# Side-chain substitutions in a minibinder for an M67 family metallopeptidase

The target is an M67 family metallopeptidase from unclassified Euryarchaeota.

Target sequence: MKEEPERDREASRPGDATSVQITKSVVEAIKRHGRETYPDEGCGFLLGPDATPRRIDEFRAARNIEAEDRDMRYRVDPAETLGLTKELSGSGREILGFYHSHPDHPARPSVTDLDRGFTWYTYVIVAVEKGRPVDLRAWSLDDRDGRRTFREVEIELV

Starting binder sequence: MKLTKKDREIAAERLRKILVKKAETEEFKAMSQEEREEQLGRMLNEFISFLKQVADEESVEKVRKEGEKIKKELLSQ

In silico complex, binder last:
């Protein structure tokens, strides 16, 4: 569909970039976590240095605190997020994004993901089909004129 | 919960980084002044919405006031 000539119009900062670097160890940890939490949605934090291009080199699992429908929704405890923000303060490292799994659904954001997302973060979704990780994709939330959409971000495996 | 002064400073510094990095983008620089204000306002509101989930109203308001100052600084450039 789309061609190469017009691809690179917004690679000026984290969250708007056309690609994100993710280490092999993080990809493997995310796949393992998604497998282990199946059939619930797993979730966790993606960490790395304050750098451009964005580089995710650490994964930390989080508890999915949704009480019901955990196979279709997730919620990270905001206290975990704040605590991790405090832990990282002054370290040169940041929360760069979040991972969650989609048991038996594509690695594409849902309407709920769209409603709950923040424009700063990279979102990595792993599709876990019948307990097997089968697809892993990265997304960035774009909010133009109040119109919120996820845009797929290329993963550079490093 | 009630945030200590140090915790509010950490939150405000995080907020500043987020807003400053947005303002440095070519996309933001190409916006009208009204669009810039709306964009930074939405990002500030996103941050405050998160903070309301973990902090009491007084703490949130103090961080919001710092965020408004940061926004005003960025819009005056």
């Amino acid at each position: 569909m789309k061609e190469e000539p017009e691809r690179d119009r917004e690679a000026s900062r984290p969250g708007d970039a056309t690609s994100v670097q993710i280490t092999k160890s993080v990809v493997e940890a995310i796949k393992r976590h998604g497998r282990e939490t199946y059939p619930d949605e797993g979730c966790g934090f993606l960490l790395g240095p304050d750098a451009t291009p964005r580089r995710i080199d650490e994964f930390r699992a989080a508890r999915n605190i949704e009480a019901e429908d955990r196979d279709m929704r997730y919620r990270v405890d905001p206290a975990e997020t704040l605590g991790l923000t405090k832990e990282l303060s002054g370290s040169g490292r940041e929360i760069l994004g979040f991972y969650h799994s989609h048991p038996d659904h594509p690695a594409r954001p849902s309407v709920t993901d769209l409603d709950r997302g923040f424009t700063w973060y990279t979102y990595v979704i792993v599709a876990v089909e019948k307990g097997r990780p089968v697809d892993l994709r990265a997304w960035s939330l774009d909010d133009r004129d109040g119109r919120r959409t996820f845009r797929e971000v290329e993963i550079e495996l490093v | 919960m009630k945030l200590t002064k140090k915790d509010r400073e950490i939150a405000a510094e995080r907020l500043r980084k987020i807003l400053v990095k947005k303002a440095e983008t070519e996309e933001f620089k190409a916006m009208s002044q009204e669009e810039r204000e709306e964009q930074l306002g939405r990002m500030l509101n996103e941050f405050i919405s998160f903070l309301k989930q973990v902090a009491d109203e007084e703490s949130v308001e103090k961080v919001r006031k710092e965020g408004e100052k940061i926004k005003k600084e960025l819009l005056s450039q």

All structures and binding effects here are computed rather than measured, and may be mistaken.

## I10N/E46H

In the I10N/E46H candidate, the predicted interaction with the target is greatly weakened. In the starting binder, I10 rests against target K86 and S89, while E46 touches target F118, hydrogen-bonds to T119 and pairs with R148. The candidate has no reliable bound structure. Losing either the hydrophobic side chain or the carboxylate could be responsible.

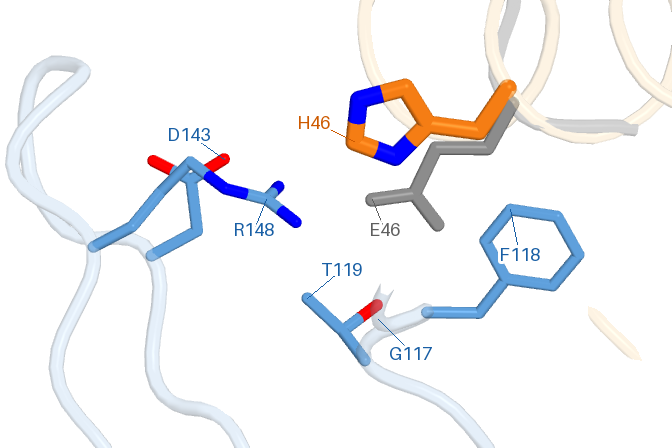
E46H overlaid on the earlier pose, with the old side chain gray, the new one orange, and target residues including F118, T119 and R148 blue. These views use one predicted model apiece and draw its polar contacts as dashes; only those that persist from model to model count as bonds in the text.

## K21R/A23M

Following K21R/A23M, the complex shows impaired predicted binding. Binder R21 keeps the lysine's salt bridge to target D50 and its contact with W120, and binder position 23 makes no lasting contact as either residue. The contacts do not explain the loss.

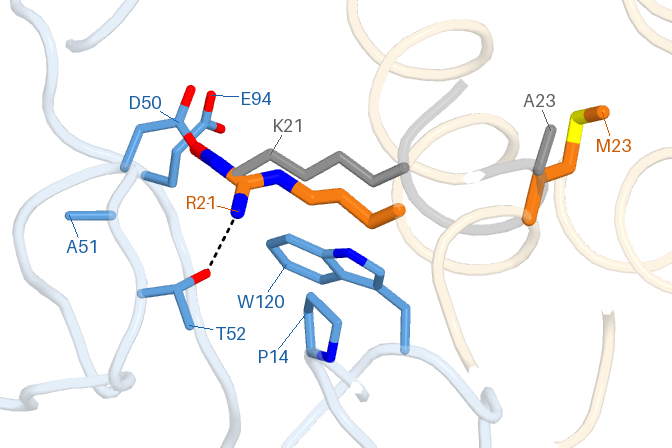
K21R/A23M, with target D50, A51 and W120.

## E26L/F50M

With E26L/F50M, the binder is predicted to hold the target far more loosely. Binder E26 has no steady partner, whereas F50 lies against target P78, T81, L82 and F118. Flexible methionine may cover this largely hydrophobic patch less well than a ring, but the candidate cannot be placed with confidence and neither substitution is isolated.

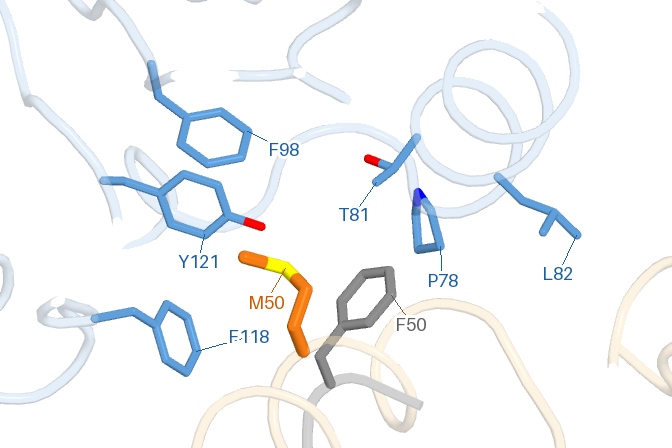
F50M, with target P78, T81, L82 and F118.

## K21R/Q39K

Think of K21R/Q39K as a predicted upgrade to binding. Binder Q39 only grazes target D143, while K39 forms a salt bridge with it. Binder R21 stays paired with target D50, adds a hydrogen bond to its backbone, and trades contact with W120 for A51. Since K21R also appears in a losing candidate, the new charge pair is a plausible, though unproven, source of the gain. This candidate becomes the parent sequence, on which further substitutions are made.

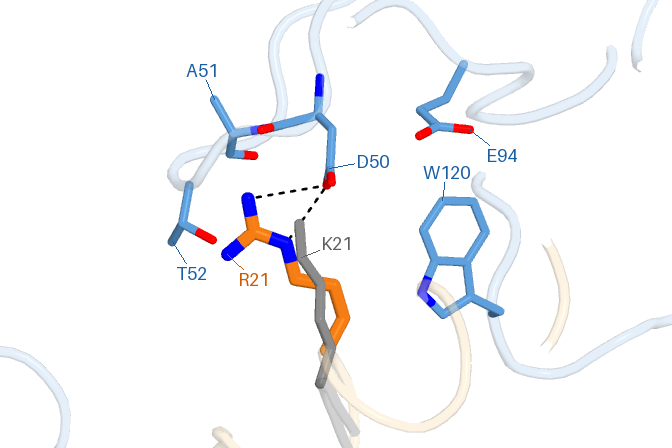
K21R, with target D50, A51 and W120.

## E46R/F50Y

The E46R/F50Y candidate shows greatly reduced predicted binding. The binder sits differently: its R46 loses the glutamate's contacts with target F118, T119 and R148, and its Y50 leaves target P78 and T81 for R116. Reversing a charge beside target R148, or adding a hydroxyl to a hydrophobic contact, could each disfavor the original pose.

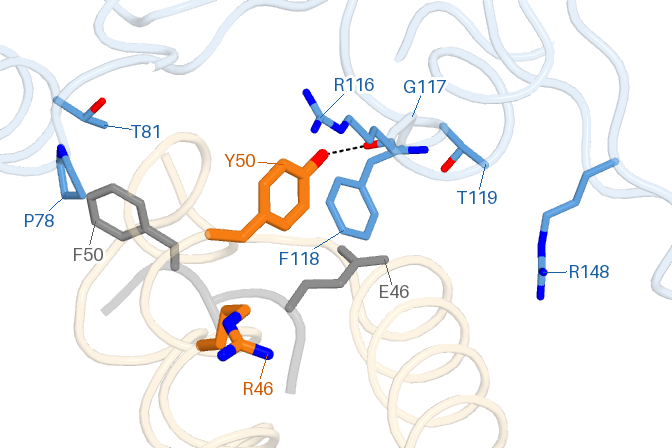
E46R/F50Y, with target P78, R116, F118 and R148.

## K17R/K29R

For this binder, K17R/K29R helps predicted binding. Binder R17 pairs with target E94 just as the lysine does, and binder position 29 stays free of steady contact. Arginine's guanidinium group may meet the carboxylate with better geometry, but the contacts show no clear cause. Both substitutions enter the parent sequence.

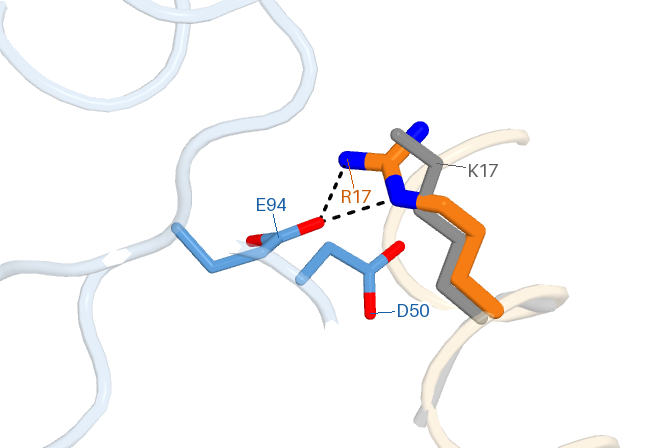
K17R, with target D50 and E94.

## R17Y/E27K

In the R17Y/E27K candidate, the modelled interaction is much weaker. The substitutions remove the charges that pair binder R17 with target E94 and binder E27 with target R144. No dependable pose emerges, so lost charge complementarity is an inference from the parent structure.

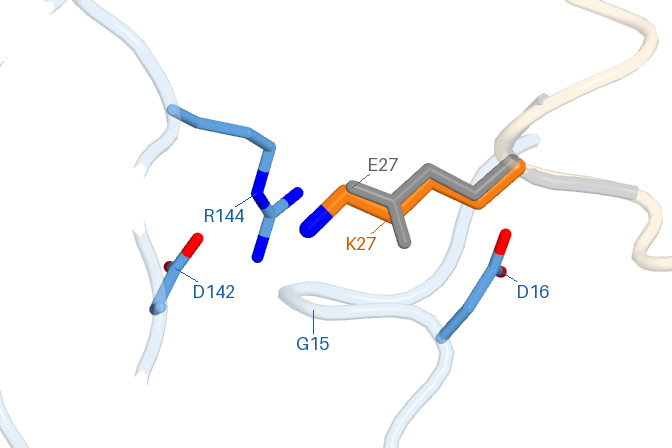
E27K overlaid on the parent pose, with target D16, D142 and R144.

## E27M/E46W

Following E27M/E46W, predicted binding is severely impaired. The binder gives up the carboxylates that face target R144 and R148, and its placement becomes uncertain. Tryptophan may also be too bulky for the site beside target T119, where glutamate accepts hydrogen bonds.

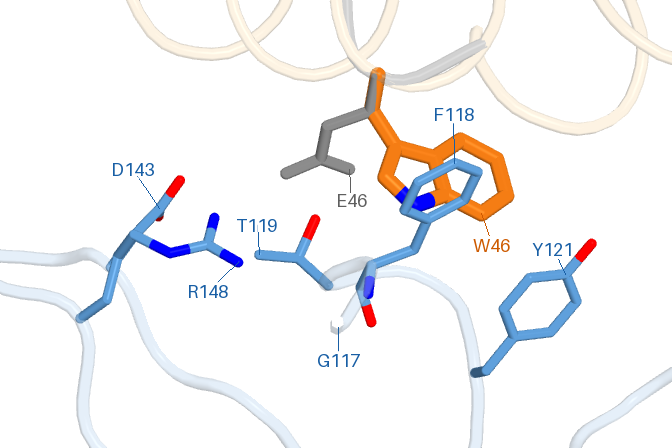
E46W overlaid on the parent pose, with target F118, T119 and R148.

## R17N/E46Q

With R17N/E46Q, the binder is expected to bind far more loosely. Its short, neutral N17 no longer engages target E94. Its Q46 keeps the hydrogen bonds to target T119 and adds one to D143, but loses the R148 salt bridge. Binder F50 also slips off target P78 and L82, and binder Q53 loses its hydrogen bond to target R75. Preserving the T119 bonds is apparently not enough.

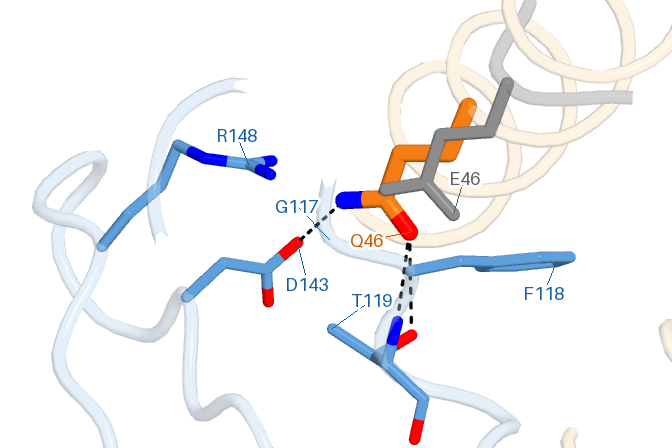
E46Q, with target T119, D143 and R148.

## R17K/E26P

R17K/E26P amounts to a large downgrade in predicted binding. Binder K17 retains the salt bridge to target E94, while binder position 26 loses only a glancing contact with target A11. Farther away, binder Q53 no longer hydrogen-bonds to target R75. Proline lacks a backbone amide hydrogen and may disturb the binder's second helix, although the local contacts explain little.

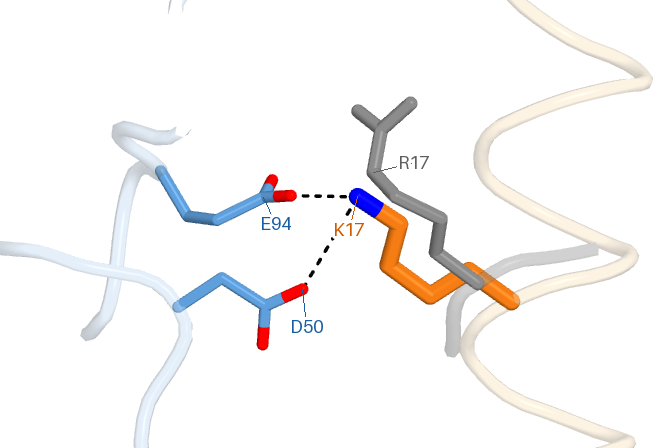
R17K, with target D50 and E94.

## E27R/R42K

The E27R/R42K candidate shows sharply reduced binding in the prediction. Binder R27 gains a salt bridge to target D16 but sets a positive charge beside target R144, the glutamate's former partner. Binder K42 still pairs with target D143, yet binder K39 no longer does, and contacts with target L82 and R75 also lapse. The new pairing seems a poor exchange for these losses.

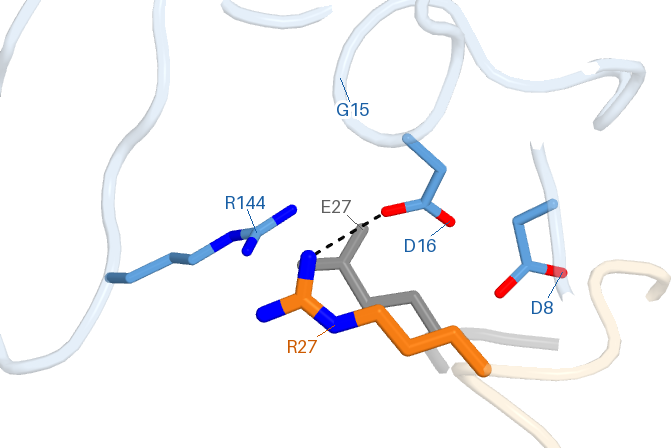
E27R, with target D16 and R144.

## R14I/E26F

For this binder, R14I/E26F strongly hinders predicted binding. In the parent sequence, R14 lies against target T85, pairs with E94, and hydrogen-bonds to Y121 and the I95 backbone. Isoleucine can supply none of these polar interactions, which may explain why no trustworthy pose is found, though E26F could contribute.

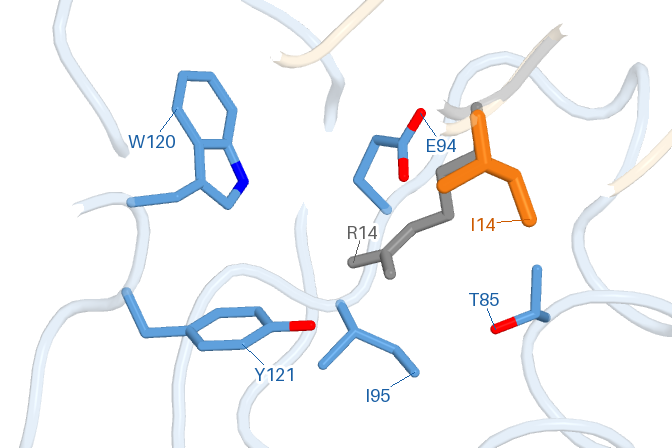
R14I overlaid on the parent pose, with target T85, E94, I95 and Y121.

## I10G/R14L

In the I10G/R14L candidate, the computed interaction is greatly weakened. Leucine likewise cannot reproduce the polar network of binder R14. Glycine removes the side chain that meets target K86 and S89, and may also loosen the binder's first helix. The bound arrangement is too uncertain to separate these effects.

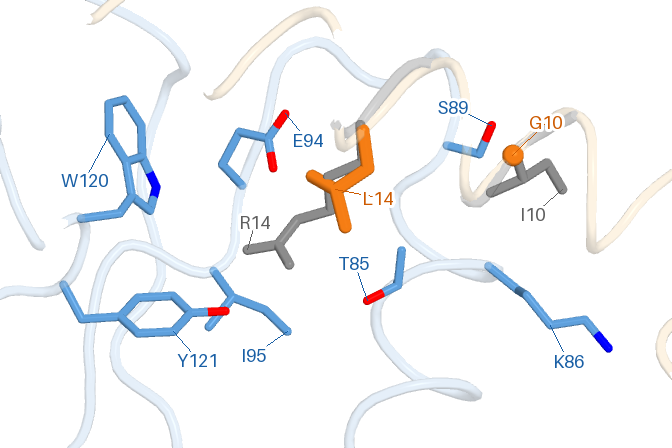
I10G/R14L overlaid on the parent pose, with target K86, S89, E94 and Y121.

## L3Q/V54L

Following L3Q/V54L, the complex shows much poorer predicted binding. Binder L3, in a loop, only brushes target L82, whereas binder V54 sits against target P78 and L82. The longer leucine may crowd that spot, or L3 may help hold the binder's fold. Without a credible pose, both readings stay open.

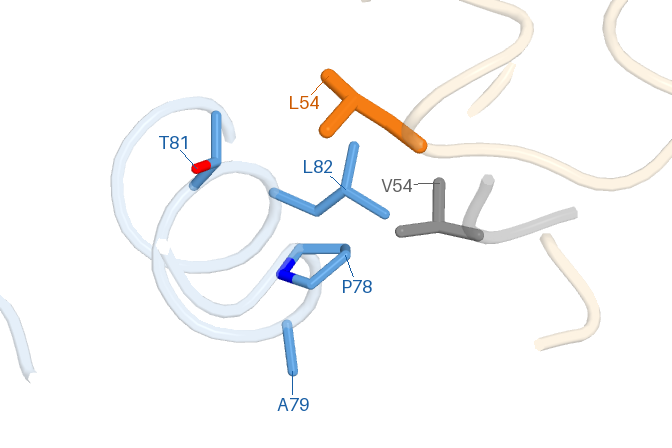
V54L, with target P78, A79 and L82.

## A11V/R17K

With A11V/R17K, the binder is predicted to bind about as well as the parent sequence. Binder V11 just reaches target L82, and binder K17 maintains the salt bridge to target E94. The apparent tolerance of lysine here suggests that proline is the main liability in R17K/E26P. The parent sequence is kept.

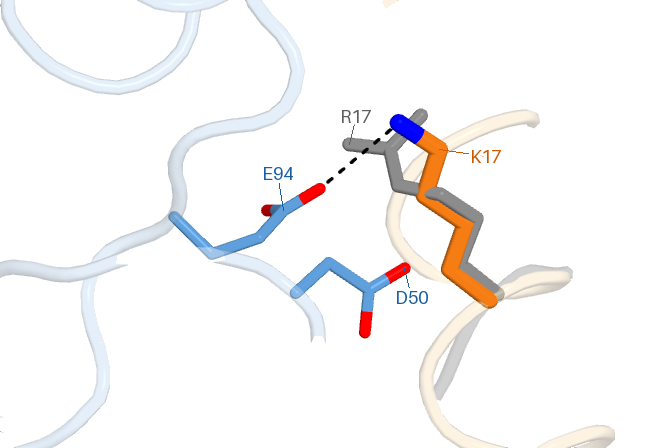
R17K, with target D50 and E94.

## A11L/R36K

Think of A11L/R36K as an upgrade to modelled binding. Binder L11 settles against target L82, which alanine does not steadily reach and valine only skims. Binder position 36 has no lasting contact before or after. Added hydrophobic contact is therefore the likelier explanation, although A11L is not tested alone. Both substitutions join the parent sequence.

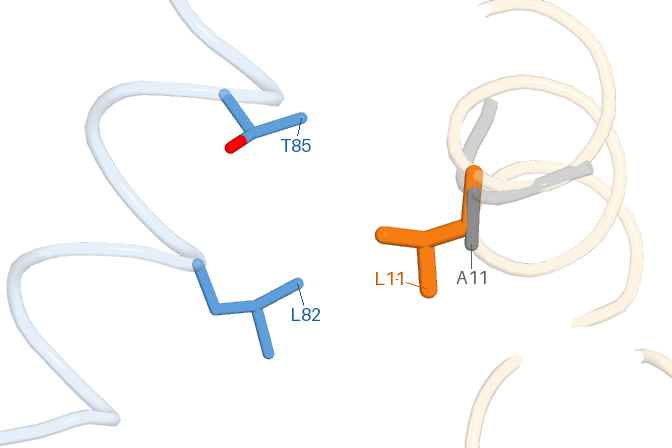
A11L, with target L82 and T85.

## I10L/E46D

The I10L/E46D candidate shows reduced predicted binding. Binder L10 keeps contact with target K86 and S89 and adds T85. Binder D46 touches target F118 and forms a salt bridge with R148, which the current parent lacks, but loses the hydrogen bonds to T119. Aspartate, shorter by a methylene, may have a suitable charge without the necessary reach.

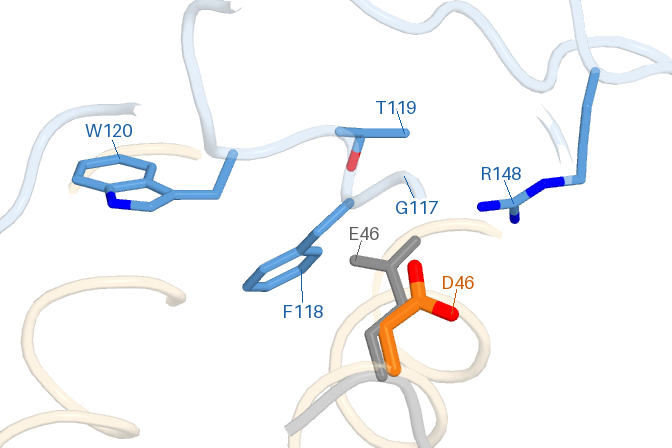
E46D, with target F118, T119 and R148.

## I10Q/E46K

For this binder, I10Q/E46K greatly hinders expected binding. Glutamine makes the binder's contact with target K86 and S89 more polar. Lysine cannot accept hydrogen bonds from target T119 and may be repelled by target R148. Either change could account for the lack of a well-defined complex.

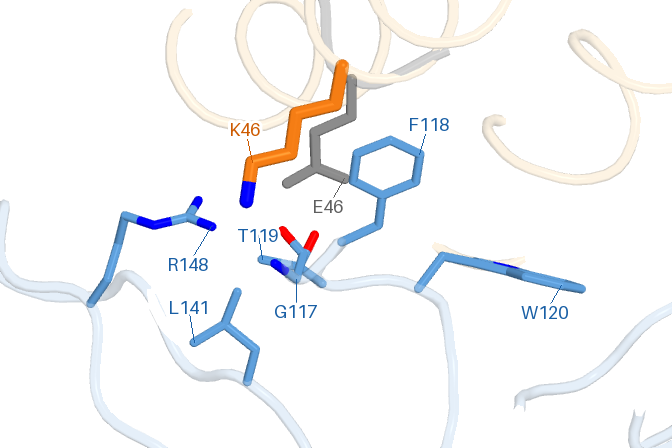
E46K overlaid on the parent pose, with target F118, T119 and R148.

## L3K/Q53F

In the L3K/Q53F candidate, the predicted interaction is weakened. Binder F53 still lies against target P78 but cannot make glutamine's hydrogen bond to target R75. Binder K3 gives up a faint contact with target L82. The lost hydrogen bond is a plausible cause, though both candidates that replace binder L3 fare worse.

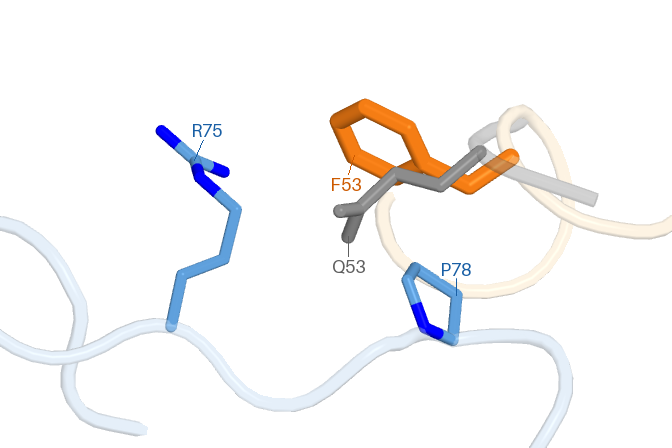
Q53F, with target R75 and P78.

## The resulting binder

The best design carries A11L/K17R/K21R/K29R/R36K/Q39K. Its interface is modelled with confidence, and its predicted binding is far better than that of the starting design.

Final sequence: MKLTKKDREILAERLRRILVRKAETEEFRAMSQEEKEEKLGRMLNEFISFLKQVADEESVEKVRKEGEKIKKELLSQ

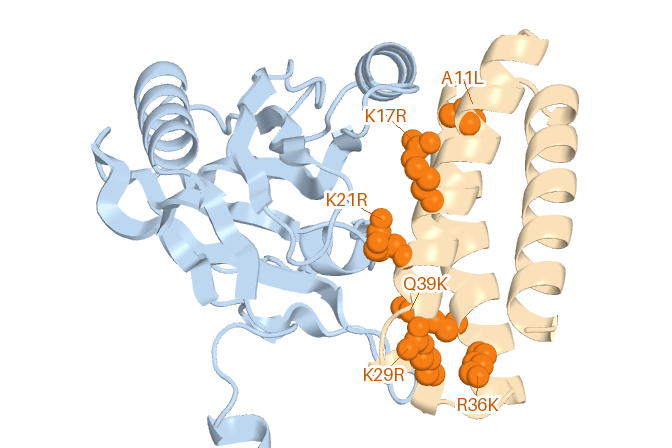
The final complex, with the target pale blue, the binder pale orange, and side chains that differ from the start as orange spheres.

## What the target favors in a binder

The predictions favor hydrophobic cover along the target helix that bears P78, L82 and K86. On the binder, this means phenylalanine at 50, compact valine at 54, leucine at 11 and isoleucine at 10, with I18 separately meeting target W120.

They also favor positive side chains opposite the target's acids: binder R14 and R17 (or lysine at 17) at target E94, binder R21 at target D50, and binder K39 and R42 at target D143. Binder E27 complements target R144, and binder Q53 offers target R75 a hydrogen bond. At binder position 46, glutamate appears to combine the preferred charge with the reach to target T119, and every candidate that replaces it fares worse.

Because the substitutions come in pairs, the cautions are inferences. The predictions argue against aliphatic replacements for binder R14, polar residues or glycine at 10, neutral residues at 17, and charge removal or reversal at 27 or 46. They also discourage proline at 26 and even modest changes to the binder's F50 or V54.